The starting design is a nanobody set against a DUF3019 domain-containing protein from Psychrosphaera. Every binding verdict below comes from a prediction, and the structures too are computed rather than measured.

Target sequence: MQFTFNHAVNRLILGKLSLLLTIFTMSPANAANETLTITPDQCVALTQGQRCYVDATLTWTSPTVGNYCLYSSQQVKPLTCWQLKNSGQFSREFADDKNIIFTLKIENEAAEIATQQLKITWVHQKRGQPRMWWRIF

Starting nanobody: QVQLQESGGGLVQAGGSLRLSCAASGIDLSGYKAAWYRQTPGKQRERIAIIDPGGGTSYVDSVKGRFTISRDDAKNTMYLQMNSLIPEDTAVYYCNLRVEIDRVLVQFWGRGTQVTVSS

Folding the sequences together gives this model.
């Protein structure tokens, strides 16, 4: 806290309180944003280049009720769409040997309003050297 | 190190049965989801059966009523009983172990075992 309250003169306190109240009222304004999350957000294959198979759940929210579609980088068509919703959930088995990008869009609009990825990584490389987090198991 | 080893595959006539086994070492199967997948040439692997740590199971429609997944924790081994086999069941069968910690899934695979169903 870079400001302190003083019990000095009432007009100075009222003036500082008005300035502090103005700053305080400006602070509560939050930008409501669309969210897109994926769980799990990482799939670890045994060897570099192997496909990783994961049951993943994508969850989205929006401050606005509308028509939304979920896309993946694996296909042109949307995975699914929702009508007159401000949230949704989609689960499927995904499989790839590289990261999959997911995008939330308003139906019939090109703009990406939220983006998330499923990361594909591996344990063993050319020399069979495990990554550090592998050793936790 | 974690290893999964399938066995029990082979050639069988349509209408016959096979029991596949997946022995695990380096990790206890108990406490984790495990699954059977199958793959034909040129296609992606298909998950056909899964067993949860609590013993709950699920199957794809094409094998429901014919295949049974099970687990013997004392032997650290998972099984797939396959009955009423048809030529469409011909594939390489893989066992899969899934370890999820927080938001990260780590999966382990066996080498696969060939099942061939002749008409």
């Amino acid at each position: 806290m870079q400001f302190t309250f003083n019990h000095a003169v009432n007009r100075l306190i009222l003036g500082k309180l008005s300035l502090l109240l103005t700053i305080f009222t400006m602070s509560p304004a939050n930008a409501a944003n669309e969210t897109l999350t994926i769980t799990p957000d990482q799939c670890v294959a045994l060897t570099q280049g192997q496909r990783c198979y994961v049951d993943a759940t994508l969850t989205w929210t929006s401050p606005t009720v509308g028509n939304y579609c979920l896309y993946s980088s694996q296909q042109v068509k949307p995975l699914t769409c929702w009508q007159l919703k401000n949230s949704g959930q989609f689960s499927r088995e995904f499989a790839d040997d590289k990261n999959i990008i997911f995008t939330l869009k308003i139906e019939n609009e090109a703009a990406e309003i939220a983006t998330q990825q499923l990361k594909i990584t591996w344990v063993h490389q050319k020399r069979g050297q495990p990554r550090m987090w592998w050793r936790i198991f | 190190q974690v290893q999964l080893q399938e066995s029990g595959g082979g050639l069988v006539q349509a209408g016959g049965s096979l029991r596949l086994s997946c022995a695990a070492s380096g990790i206890d199967l108990s406490g984790y989801k495990a699954a059977w997948y199958r793959q034909t040439p040129g296609k992606q692997r298909e998950r056909i059966a899964i067993i949860d740590p609590g013993g709950g199971t699920s199957y794809v429609d094409s094998v429901k009523g014919r295949f049974t997944i099970s687990r013997d924790d004392a032997k650290n081994t998972m099984y797939l009983q396959m009955n009423s086999l048809i030529p469409e069941d011909t594939a390489v069968y893989y066992c899969n172990l899934r370890v999820e910690i927080d938001r990260v899934l780590v999966q382990f695979w066996g080498r696969g075992t060939q099942v061939t169903v002749s008409s």

Numbering is sequential along each chain, not an antibody scheme. The binder's CDR3 lies along a target strand, pairing backbones from target D41 to V44. Beside it, binder framework residues Y37, R45 and W109 rest on target Y53, while binder R47 forms salt bridges with target D55 and E93. Each candidate edits the baseline, the best design so far.

## Candidate 1

What's the binding verdict on R98->W/L105->I/Q107->I?

Prediction: Unfavorable, with much weaker binding. Binder R98 and Q107 both hydrogen-bond to the backbone of target Y53, and their nonpolar replacements do not. Binder I105 trades target C43 for P40. The lost bonds may matter, but no edit can be blamed alone.

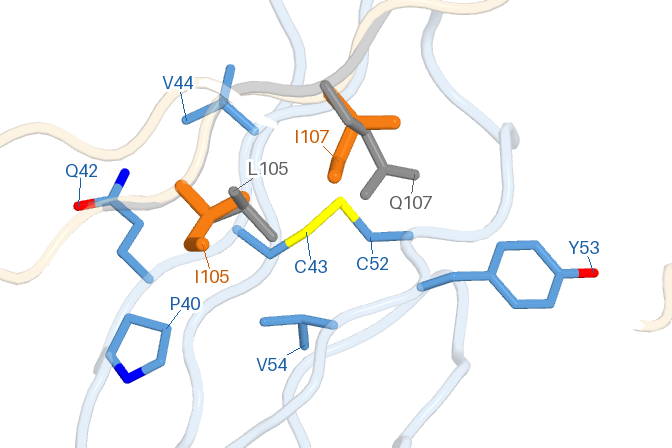
L105->I/Q107->I beside target C43, V44 and Y53, with old side chains gray, new ones orange and target residues blue. These views use one predicted model apiece and draw its polar contacts as dashes; the text goes by what most predictions agree on, which may be fewer bonds.

## Candidate 2

What affinity change is expected from L105->G?

Prediction: A decrease. Glycine keeps the backbone bonds to target Q42 and V44 but gives up leucine's packing against target C43 and V54. Strand pairing alone seems insufficient here.

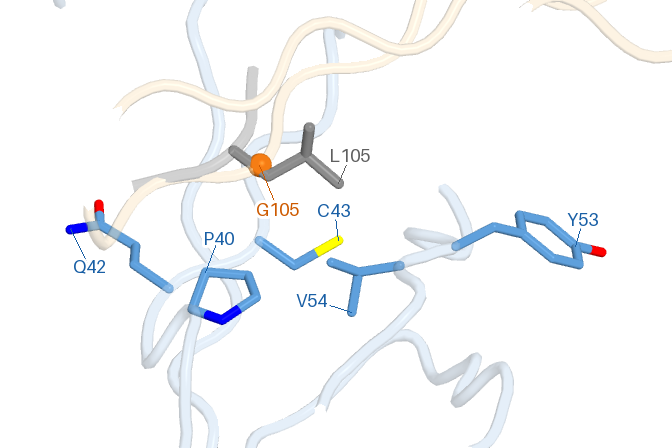
L105->G near target Q42, C43 and V54.

## Candidate 3

Does F108->L reduce the binder's affinity?

Prediction: Yes, it seems to fall sharply. Binder F108 has no steady target contact, whereas leucine reaches target L46 and F137. These added contacts do not explain the loss.

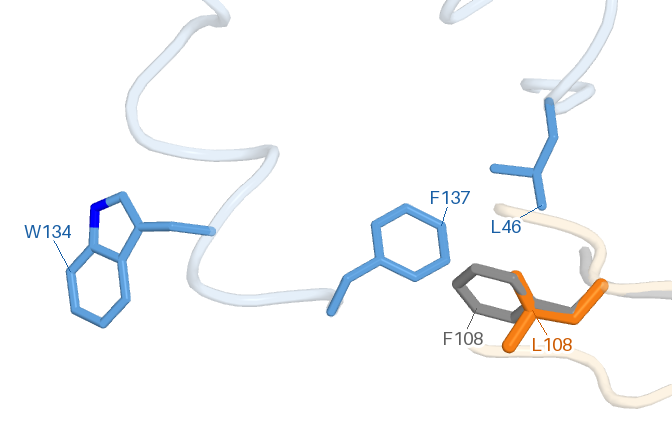
F108->L near target L46, W134 and F137.

## Candidate 4

What's the verdict on V106->F?

Prediction: Favorable, with stronger binding, so this becomes the baseline. Both side chains touch target V44, W133 and F137, but the larger ring probably fills this hydrophobic patch better. Binder F108 now meets target F137 too.

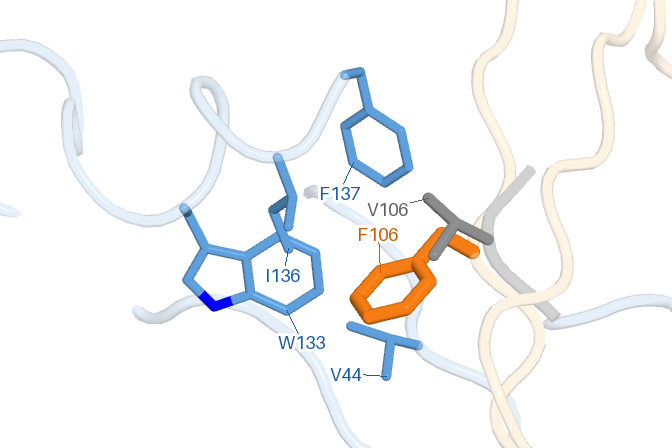
V106->F among target V44, W133, I136 and F137.

## Candidate 5

How is affinity expected to change with G26->N?

Prediction: Hardly at all, and the baseline stays. In the binder's CDR1, glycine only grazes target F137 and asparagine makes no lasting contact, so little seems at stake.

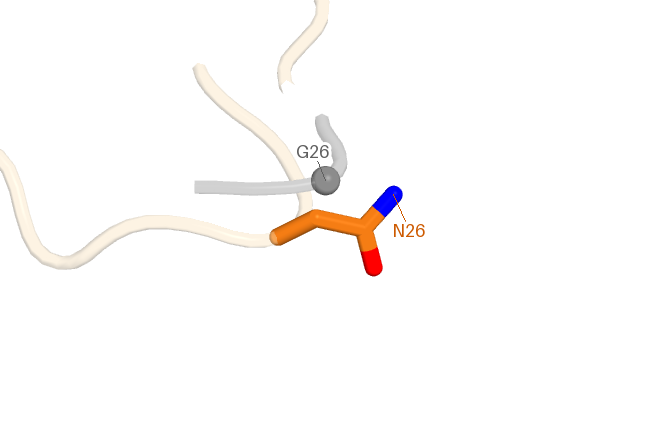
G26->N, with no target residue close enough to draw.

## Candidate 6

Does R103->Y weaken binding?

Prediction: Yes, it seems far weaker. Binder R103 forms a salt bridge with target D41 and a hydrogen bond to the backbone of target I38. Tyrosine loses both, though it leans on target T39 and keeps the backbone bond to D41. This acidic spot apparently prefers a long, positive hydrogen-bond donor.

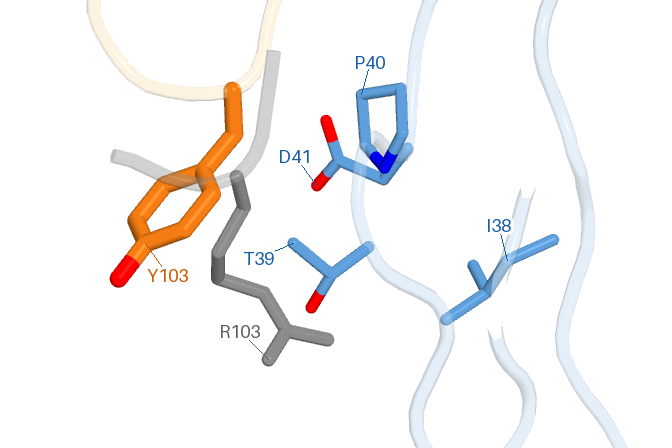
R103->Y beside target I38, T39 and D41.

## Candidate 7

Where does I27->L/R103->H/L105->F leave binding?

Prediction: Weaker. Binder H103 keeps only the backbone bond to target D41. Binder F105 adds target P40 to leucine's contacts, and position 27 loses a faint touch on target F137. The missing arginine is a plausible cause, though not isolated here.

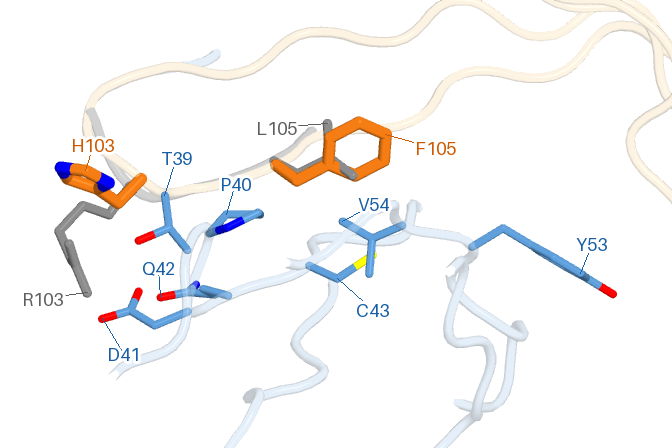
R103->H/L105->F near target P40, D41, C43 and V54.

## Candidate 8

What is the expected affinity change for V99->T/E100->M/R103->F?

Prediction: A decrease. Binder M100 settles against target P40, but T99 loses valine's contact with target F137, and F103 merely brushes target D41, without even a backbone bond. Framework contacts with target R51 also vanish. Any of these losses could contribute.

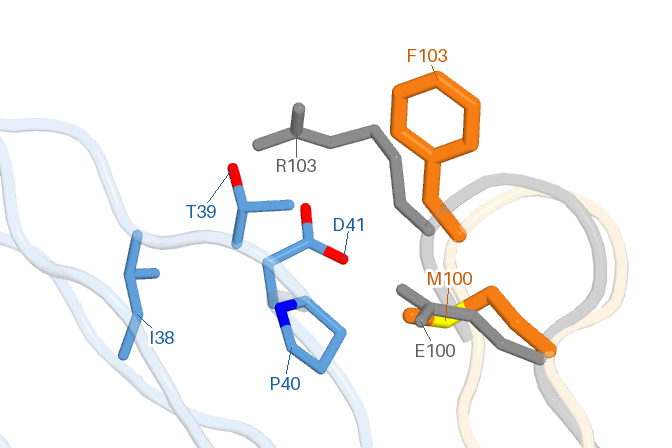
E100->M/R103->F near target T39, P40 and D41.

## Candidate 9

Does G54->A/L105->N reduce affinity?

Prediction: No, affinity seems to rise, and both edits enter the baseline. Binder position 54 has no steady target contact either way. Binder N105 retains leucine's strand pairing and packing on target C43 and V54, and adds a hydrogen bond to the backbone of target Y53, which binder R45 and R98 release. The amide may suit that backbone, though this pair cannot assign credit.

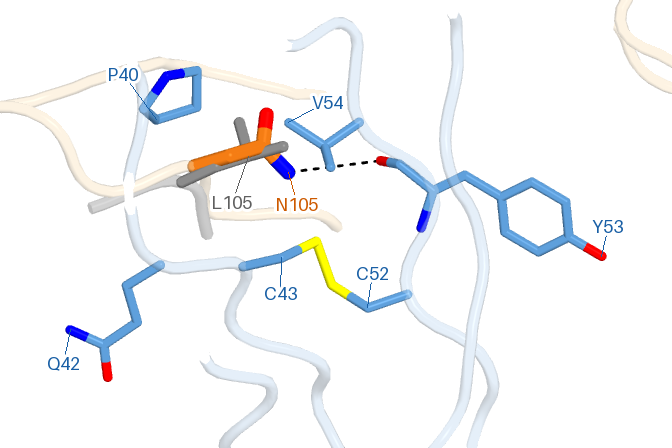
L105->N beside target C43, Y53 and V54.

## Candidate 10

What's the binding verdict on F106->G?

Prediction: Unfavorable, by a wide margin. The ring lies against target V44, W134 and F137 in this baseline, while glycine scarcely reaches V44. Leaving that hydrophobic patch uncovered is the likely cost.

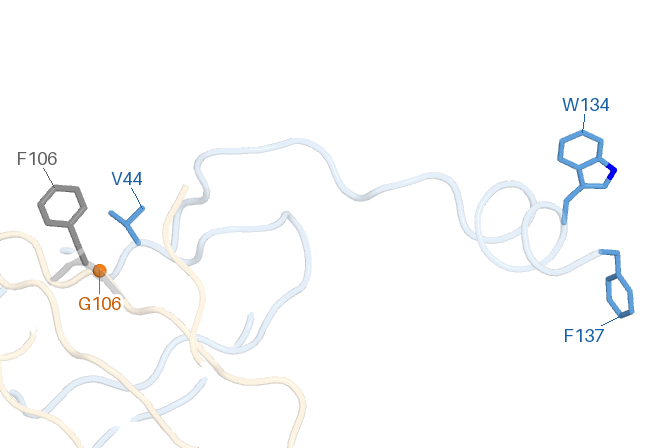
F106->G near target V44, W134 and F137.

## Candidate 11

What should N105->I do to affinity?

Prediction: Lower it greatly. Isoleucine keeps the strand pairing and touches target P40 and V54, but loses target C43 and the hydrogen bond to target Y53. Its branch close to the backbone may also fit poorly, consistent with candidate 1.

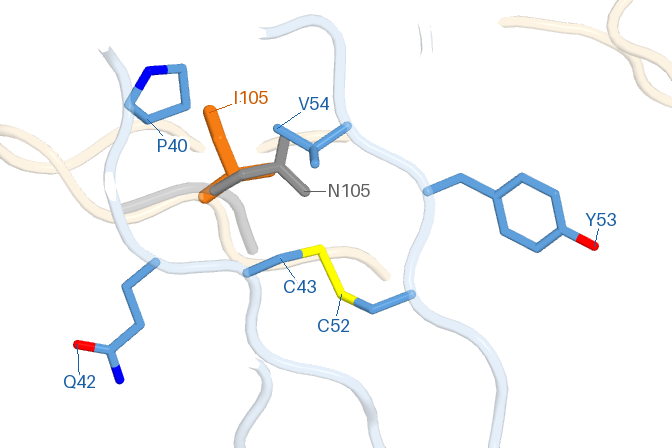
N105->I near target P40, C43, Y53 and V54.

## Candidate 12

Does D28->I/R98->K/E100->V cost the binder affinity?

Prediction: No, affinity seems to increase, and all three edits join the baseline. Binder R98 here bridges target D55 and E93; lysine keeps E93 and rests on target Y53, while binder K33 takes up D55. Binder V100 touches target P40 as glutamate does, and position 28 stays out of steady contact. Shedding two negative charges may help against this acidic face, but the individual effects are unknown.

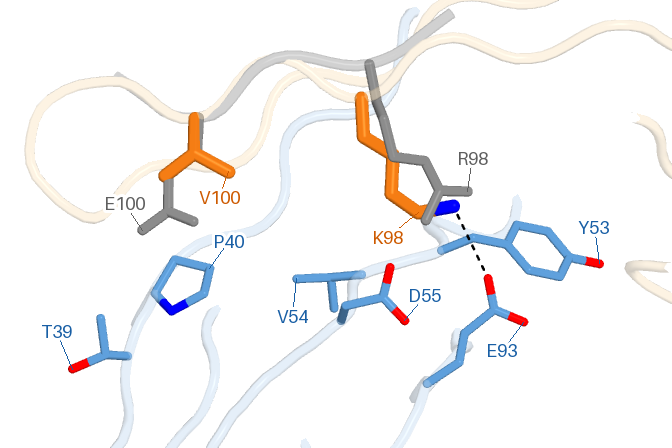
R98->K/E100->V near target P40, Y53, D55 and E93.

## Candidate 13

What's the verdict on N105->L?

Prediction: Unfavorable, with weaker binding. Leucine touches target P40 and C43 but loses target V54 and the hydrogen bond to target Y53; binder K98 also loses its salt bridge. This lone reversal supports asparagine's part in candidate 9, probably through its polar amide.

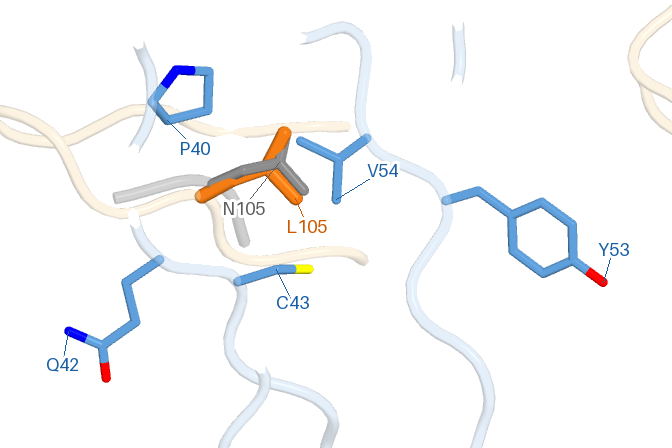
N105->L beside target P40, C43, Y53 and V54.

## Candidate 14

What affinity change is expected for R103->W/F106->W/F108->W?

Prediction: A decrease. Binder W103 loses the salt bridge to target D41 and the bonds to target I38, T39 and Q42. Binder W106 keeps target V44 but exchanges W133 and F137 for W134, and W108 only skims target F137, where phenylalanine packs. Extra bulk seems no help, though the effects cannot be separated.

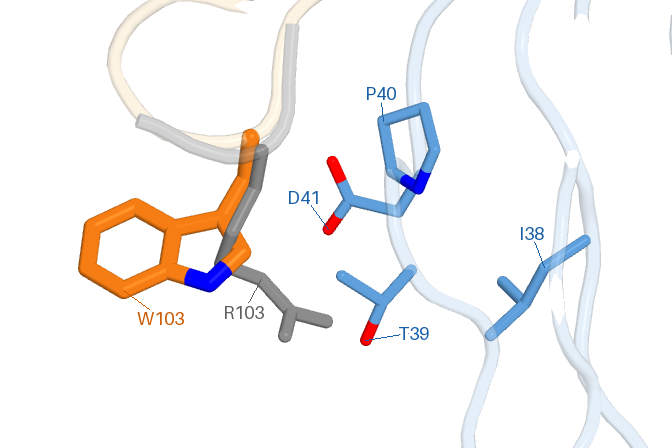
R103->W near target I38, T39 and D41.

## Candidate 15

Does R103->K/N105->L/F106->V reduce affinity?

Prediction: Yes, it seems to drop. Binder K103 preserves the salt bridge to target D41 but not the bonds to target I38 and T39. Binder L105 loses the bond to target Y53, and V106 touches target V44 and W134 instead of V44, W133 and F137. Both reversals restore residues already disfavored, so lysine's own effect remains open.

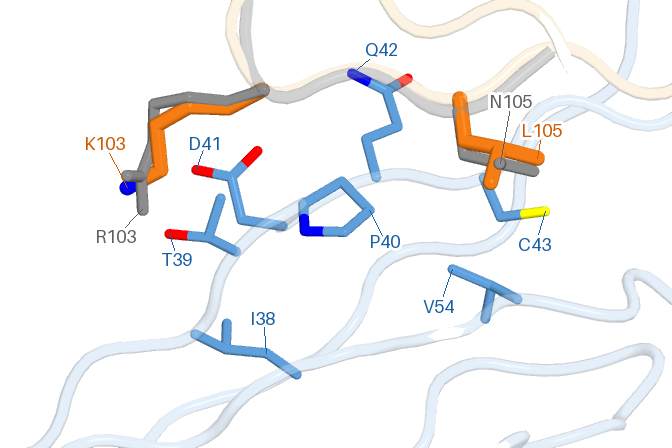
R103->K/N105->L near target I38, T39, D41, C43 and V54.

## What the target wants

The best design is candidate 12, carrying D28->I/G54->A/R98->K/E100->V/L105->N/V106->F. It is predicted to bind far better than the start, with a confidently modelled interface.

Final sequence: QVQLQESGGGLVQAGGSLRLSCAASGIILSGYKAAWYRQTPGKQRERIAIIDPAGGTSYVDSVKGRFTISRDDAKNTMYLQMNSLIPEDTAVYYCNLKVVIDRVNFQFWGRGTQVTVSS

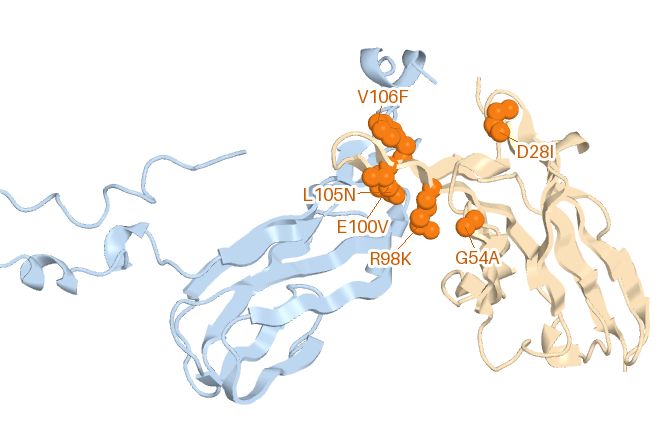
The final complex, target pale blue and binder pale orange, with side chains that differ from the start as orange spheres.

The predictions favor a CDR3 paired with the target strand and anchored by three binder side chains. Position 103 wants arginine, matching target D41 and hydrogen-bonding to target I38 and T39. Position 105 wants asparagine, which fits against target C43 and V54 while bonding to the backbone of target Y53. Position 106 wants phenylalanine on the hydrophobic patch around target V44 and F137.

Around these, the favored design presents binder K33, R47 and K98 to target D55 and E93, and binder Y37 and W109 to target Y53, though none is tested alone. The predictions argue against aromatic replacements at binder position 103, glycine at 105 or 106, isoleucine at 105, and leucine in place of F108, even where an edit adds contacts.